Engineer: The target is a DUF4174 domain-containing protein from Sphingomonas: MPPAPPATATAPASVAAMRWHKRVLLISASDADDPRLVEQRGMLQAWRTGAEDRDLVVIEILGERVIGAGDGAGALRRRYRLPASGFGVALVGKDGGVKLRRSRPVDAAMLAETIDAMPMRRAGGR

The starting nanobody is: QVQLQESGGGLVQPGGSLRLSCAASGFTFSSYTMSWVRQAPGEGREWVSSILAGSSATYYADSVKGRFTIARDNVKNTLYLLMDSLKSDDTAVYYCARRNPDVPEYDSWGQGTQVTVSS

Predicted starting complex, target first:
């Protein structure tokens, strides 16, 4: 059997490995130039500190590329019911469940409201 | 028949203050999450702040947090944005928007009020 990778390997974590530690916003688009992707990025940038306070990480699925996680693009789209083409977003709670799914960009207030209703967040946690 | 009418914009020097108002009619105002969204020249729309139905929770964009305060008066059916420590980057048309209760979209918009921050 080949030896295990060194403990210092920096391969990106899977979305599954983020369970109980991070909330995940998955953004699916056909390519980096999709205007809805550009809009979604701007909304998140405007609310970076609010997202960080809520342990929210952003994972982009652009055609066959995945940015922010080690998963394959097809696997993520299939698991989280994201469109094979076009634009889609899904918000995954710390419990691994999908809490919000939309075909249009979701603004910071809608994300915050959804996250702040989650049990861990309501209890004063992150 | 839903109507949202913004007012209170104007020209102000940097560091100044303004209060925007949005008079709402044609719906049960207290049942809706309300937002302020702004658009600077040549830019897309930028979310500024939201206040949930029932006035318990407020949210702010990073660029305005600590300087702007959103508030609502459910008796007068009026949404407010109190803007302090204004900067030139705050120059924009400010829109009042109603969030749809069933989907995360805005379904009604006012005509906007111009805020210009210039020395």
């Amino acid at each position: 059997m080949p030896p295990a990778p060194p403990a210092t390997a920096t391969a990106p974590a899977s979305v599954a490995a983020m369970r109980w530690h991070k909330r995940v916003l998955l953004i699916s688009a056909s390519d980096a130039d999709d205007p809805r992707l550009v809009e979604q990025r701007g909304m998140l940038q405007a609310w970076r500190t609010g997202a960080e306070d809520r342990d929210l990480v952003v994972i982009e699925i652009l055609g066959e590329r995945v940015i922010g996680a080690g998963d394959g693009a097809g696997a993520l789209r299939r698991r989280y019911r994201l469109p094979a083409s076009g634009f889609g977003v899904a918000l995954v709670g710390k419990d691994g469940g999908v809490k919000l799914r939309r075909s249009r960009p979701v603004d910071a207030a809608m994300l915050a409201e959804t996250i702040d209703a989650m049990p861990m967040r309501r209890a004063g946690g992150r | 028949q839903v109507q949202l009418q913004e007012s209170g914009g104007g020209l102000v020097q940097p560091g100044g203050s303004l209060r925007l108002s949005c008079a709402a009619s044609g719906f049960t105002f207290s049942s809706y999450t309300m937002s302020w969204v702004r658009q600077a020249p040549g830019e897309g729309r930028e979310w500024v702040s939201s206040i949930l139905a029932g006035s318990s929770a407020t949210y702010y964009a990073d660029s305005v947090k600590g300087r702007f305060t959103i508030a609502r008066d459910n008796v007068k059916n009026t949404l407010y944005l109190l803007m302090d420590s204004l900067k030139s980057d705050d120059t924009a048309v400010y829109y009042c928007a109603r969030r749809n209760p069933d989907v995360p979209e805005y379904d009604s918009w006012g005509q906007g009020t111009q805020v210009t921050v210039s020395s």

Analyst: All structures and binding changes here are computational predictions, not experimental observations.

Engineer: Numbering sequentially along each chain, what does L52V/Y59A/R99I do to the binder?

Analyst: In CDR2, L52 rests on target E113, while Y59 lies against A112 and hydrogen-bonds to D116. In CDR3, R99 touches target M110 and forms a salt bridge with E113. Predicted affinity falls sharply, and no reliable pose emerges. Losing both bulk and polar groups probably loosens the hold on this helix.

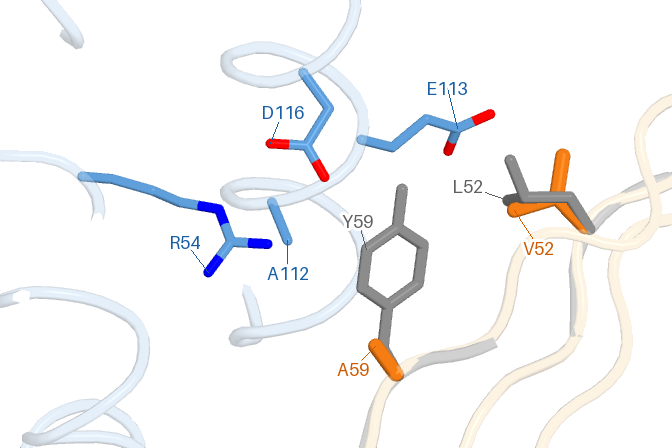
Binder changes Y59A and L52V near target R54, A112, E113 and D116, with old side chains gray, new ones orange and target residues blue. Dashes in these pictures mark polar contacts in a single prediction; the text follows the consensus of the predictions, so the two can differ.

Engineer: What about L52N/R99H/E105Q?

Analyst: L52 and R99 both meet target E113, and CDR3's E105 pairs with target R104. The predicted effect is strongly negative, so the start remains the reference. The binder's placement is uncertain, perhaps because largely neutral replacements cannot sustain the salt bridges.

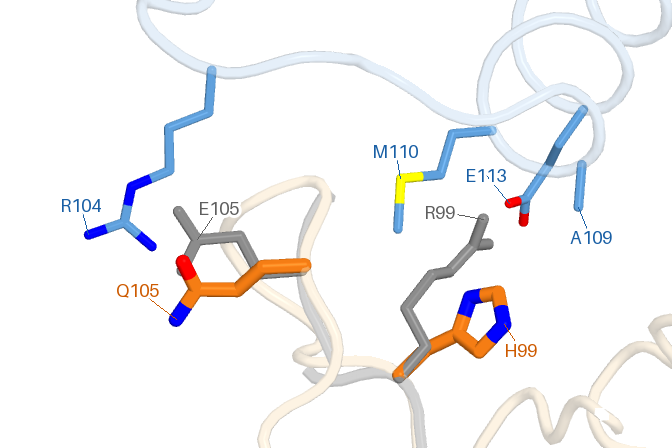
Binder changes R99H and E105Q with target R104, A109, M110 and E113.

Engineer: How does S55G/V103E fare?

Analyst: S55 in CDR2 has no stable contact, and V103 in CDR3 only grazes target R102. Predicted affinity rises, making this the reference. Neither new residue holds a contact, but binder P104 now reaches target P105 and V106, while framework D62 stops packing against target A46. The benefit may be indirect.

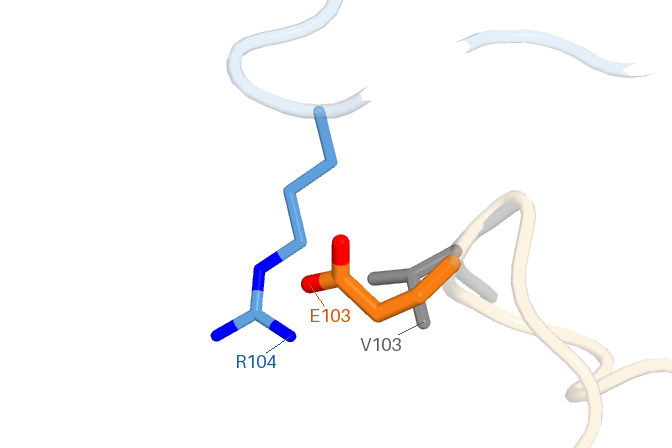
Binder change V103E beside target R104.

Engineer: And D102Q?

Analyst: D102 in CDR3 has no lasting target partner. Predicted affinity is essentially unchanged, and the reference stays. The glutamine merely brushes target R102, apparently too lightly to matter.

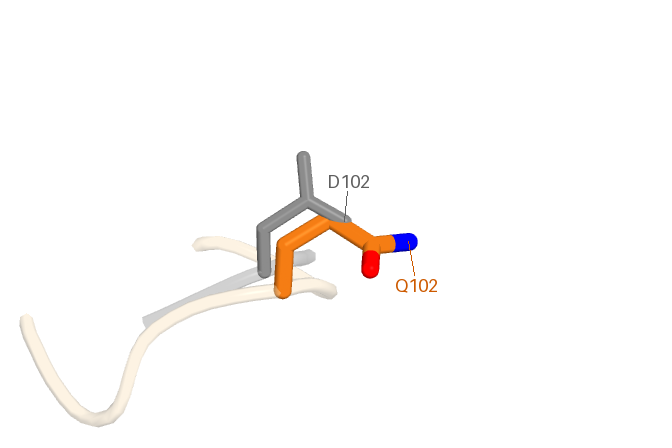
Binder change D102Q, with no target residue close enough to draw.

Engineer: What happens with Y59F/R99Y/Y106A?

Analyst: Y59 touches target A109 and A112 and bonds to D116. R99 bridges target D107 and E113 and touches M110, while CDR3's Y106 hydrogen-bonds to the same D107. The design is predicted to impair binding severely. It has no dependable pose, plausibly because those acidic residues lose their partners together.

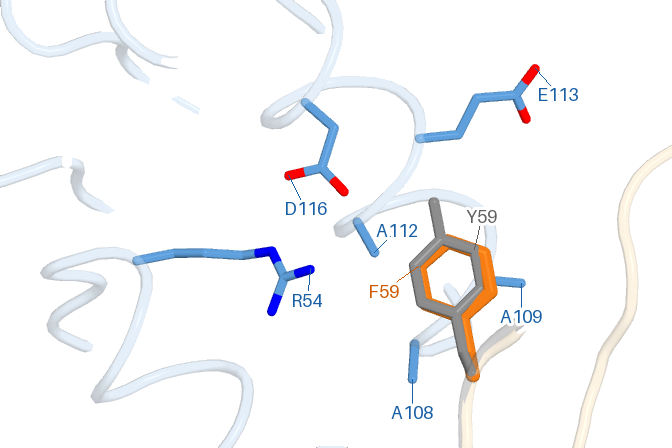
Binder change Y59F near target A109, A112 and D116.

Engineer: What does E103N/P104L do?

Analyst: E103 has no stable contact, whereas P104 nestles against target R102, R104, P105, V106 and M110. Predicted affinity decreases, so neither change is kept. N103 gains a backbone hydrogen bond with target R102, and binder D62 regains its packing on A46, but L104 retains only target M110. Leucine may fit this spot less well than compact proline, though its effect is not isolated.

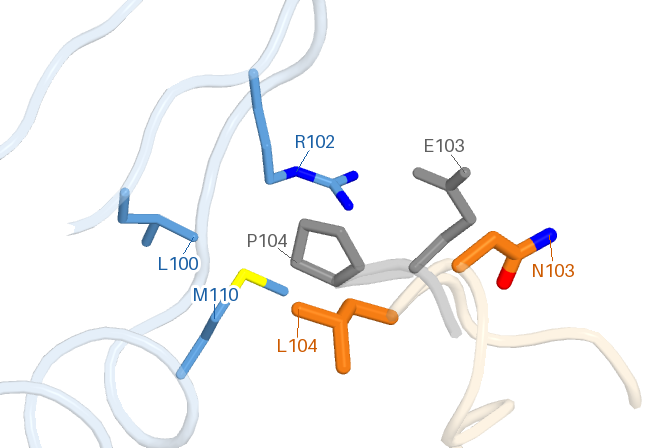
Binder changes P104L and E103N with target L100, R102 and M110.

Engineer: How about R99G/Y106R?

Analyst: Both old residues engage target D107, and R99 also reaches M110 and E113. Predicted affinity falls steeply, with no trustworthy pose. Glycine cannot form R99's salt bridges, and an arginine at binder position 106 apparently does not replace them.

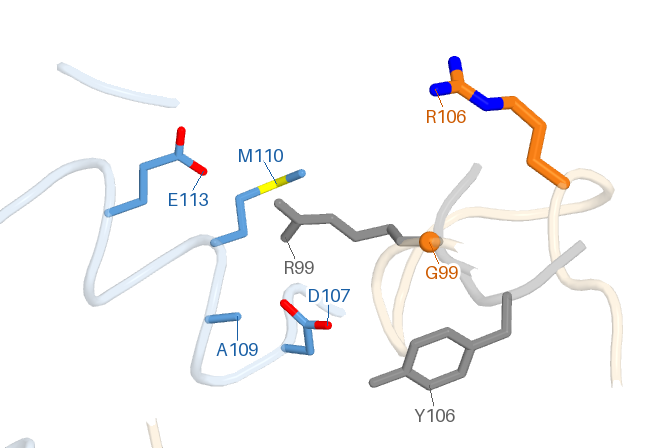
Binder changes R99G and Y106R with target D107, A109, M110 and E113.

Engineer: And L52D/E105Q/Y106K?

Analyst: The old residues contact target E113, R104 and D107, respectively. The predicted effect is heavily negative, and the pose is unresolved. Aspartate may repel target E113, while glutamine gives up the charge that pairs with target R104.

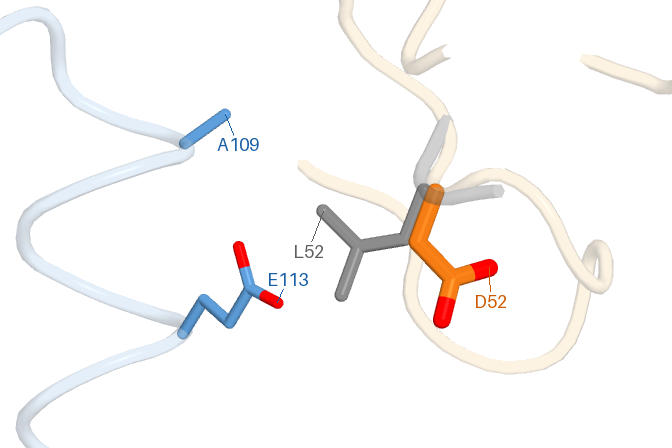
Binder change L52D beside target A109 and E113.

Engineer: What comes of Y59N/R99L/Y106D?

Analyst: Y59 bonds to target D116, R99 to D107 and E113, and Y106 to D107. Predicted affinity decreases greatly, leaving the reference in place. No convincing pose forms, possibly because the binder loses a positive charge and adds a negative one opposite an acidic patch.

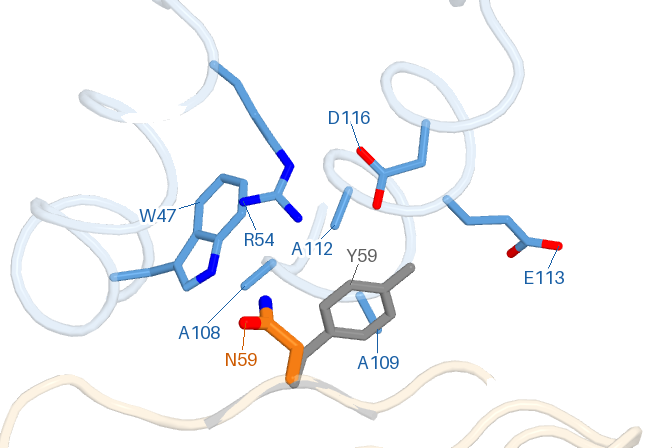
Binder change Y59N near target A109, A112 and D116.

Engineer: What does S31T do?

Analyst: S31 in CDR1 makes no persistent target contact. The predicted effect is about neutral, and the change is not kept. Threonine finds no partner either, and binder P104 loses its contact with target R104 at little apparent cost.

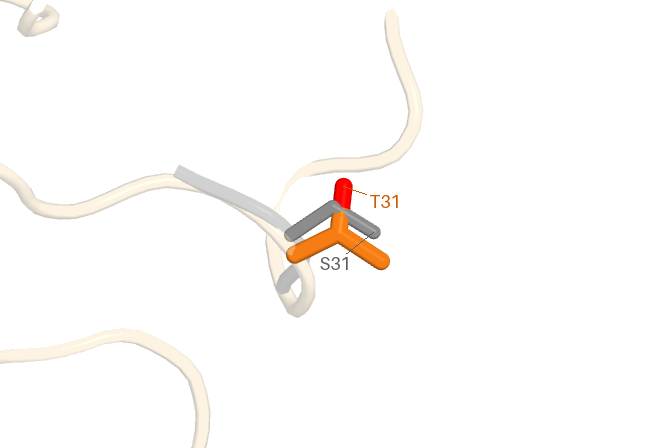
Binder change S31T, with no target residue close enough to draw.

Engineer: How does D102Q/P104N fare?

Analyst: D102 lacks a stable partner, while P104 lies against target R102, R104 through V106, and M110. This pair is predicted to improve binding, and the design becomes the reference. Q102 grazes target R102, and N104 hydrogen-bonds to the backbone of target P105 while still touching V106 and M110. Since D102Q alone is neutral, the gain probably involves asparagine, whose amide can donate a bond that proline and leucine side chains cannot.

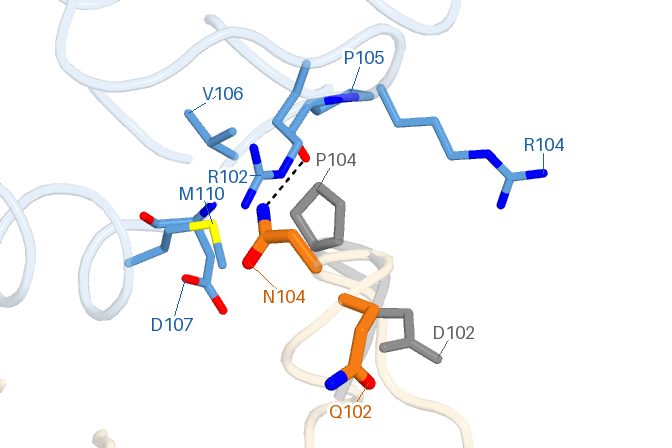
Binder changes P104N and D102Q near target R102, P105, V106 and M110.

Engineer: What about S50N/L52S/Y106H?

Analyst: CDR2's S50 skims target A109, L52 rests on E113, and Y106 bonds to D107. There is a large fall in predicted affinity. N50 sits against target A109, but S52 scarcely reaches E113 and H106 has no stable partner. Binder Y59 gains contact with E113, while R99 loses both M110 and its E113 salt bridge. A disturbed fit along that target helix is the likely cost.

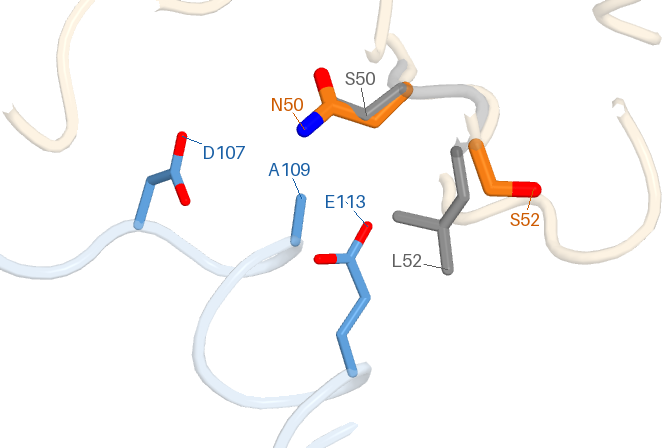
Binder changes S50N and L52S with target D107, A109 and E113.

Engineer: And Y106R alone?

Analyst: Y106 hydrogen-bonds to target D107. Predicted affinity increases, so this becomes the reference. The arginine's own contacts do not explain it, since it sits near the like-charged target R104. Elsewhere, binder E103 now touches target R102 and bonds to S103, while binder N104 loses its contacts, suggesting that CDR3 rearranges. The result also points to R99G as the liability in R99G/Y106R, although the backgrounds differ.

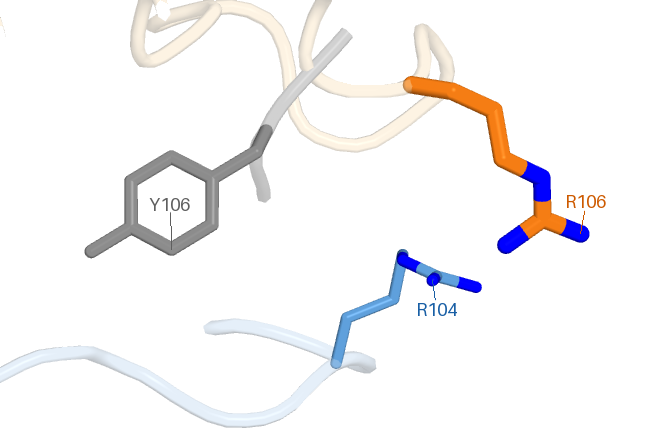
Binder change Y106R beside target R104.

Engineer: What happens with Y59V/N100G/N104P?

Analyst: Y59 touches target A109 and A112 and bonds to D116, while N100 and N104 in CDR3 have no stable contacts. The predicted effect is positive, giving a new reference. The pose shifts: V59 settles against target W47, A108 and A109, and G100 bonds through its backbone to target R104. Binder S35 and S50 gain hydrogen bonds to target D107, and binder W47 reaches target A46, though E103 stops packing against target R102. A compact hydrophobic valine and a flexible glycine may permit this fit, but no single change can be credited.

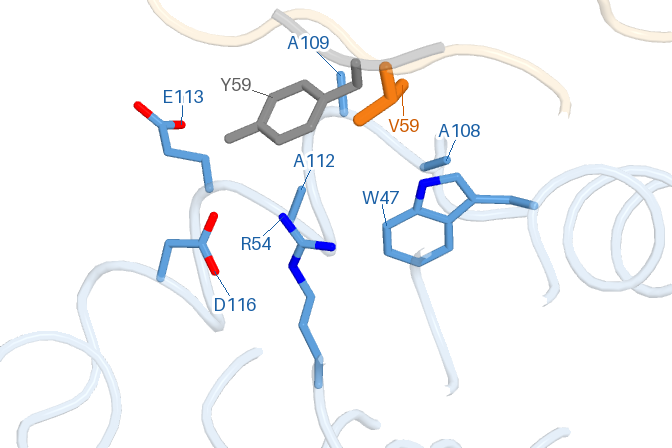
Binder change Y59V near target W47, A108, A109 and D116.

Engineer: How about S35L/V59F/Q102D?

Analyst: S35 in CDR1 bonds to target D107, and V59 meets target W47, A108 and A109. Q102 lies against target R102 and bonds to S103. Predicted affinity falls markedly, so the reference stands. L35 hardly reaches target D107, F59 contacts A109 and A112, and D102 forms a salt bridge with R102. Binder S50, R99 and G100 lose their links to target D107, E39 and R104, respectively. The bulkier side chains may pry this polar network apart.

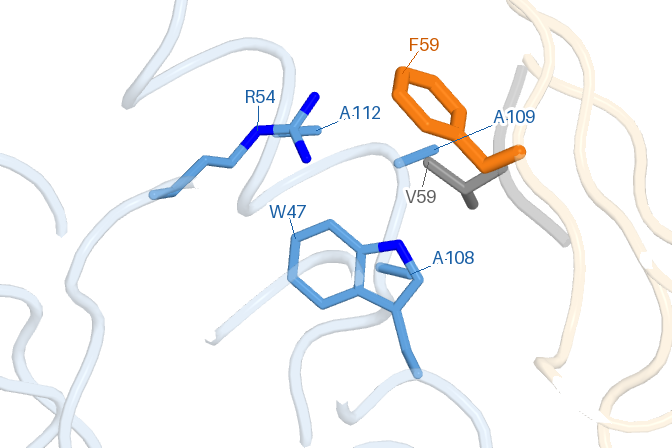
Binder change V59F near target W47, A108, A109 and A112.

Engineer: Which design is best overall?

Analyst: The one carrying S55G/Y59V/N100G/D102Q/V103E/Y106R, with a confidently modelled interface and predicted affinity far above the start: QVQLQESGGGLVQPGGSLRLSCAASGFTFSSYTMSWVRQAPGEGREWVSSILAGGSATVYADSVKGRFTIARDNVKNTLYLLMDSLKSDDTAVYYCARRGPQEPERDSWGQGTQVTVSS

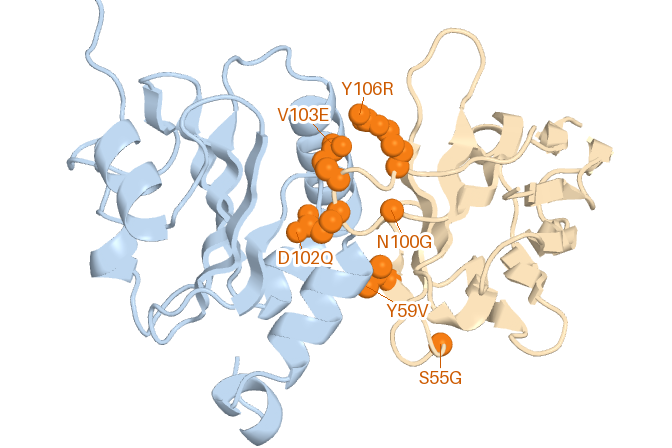
The final complex, with the target pale blue, the binder pale orange and side chains that differ from the start as orange spheres.

Engineer: What does this target want from a binder?

Analyst: The predictions favor arginine at binder position 99, pairing with target E39 and D107, and small hydrogen-bonding serines at 35 and 50 facing that same D107. Every design replacing R99 has much lower predicted affinity, though each also carries other changes.

They favor hydrophobic side chains against the target's helices: binder W47 on target M43, A46, W47 and A108, L52 on A109 and E113, and, in the final pose, a compact valine at 59. The target's loop takes polar partners, with binder Q102 bonding to S103 and the G100 backbone to R104. Framework D62 bonds around target T49, and the binder's own D107 pairs with target R104, though these two, like binder W47, are never varied.

The predictions argue against combinations that remove R99, shrink L52 or make it polar, neutralize E105 in the earlier pose, or add bulk at binder positions 35 and 59 in the final one.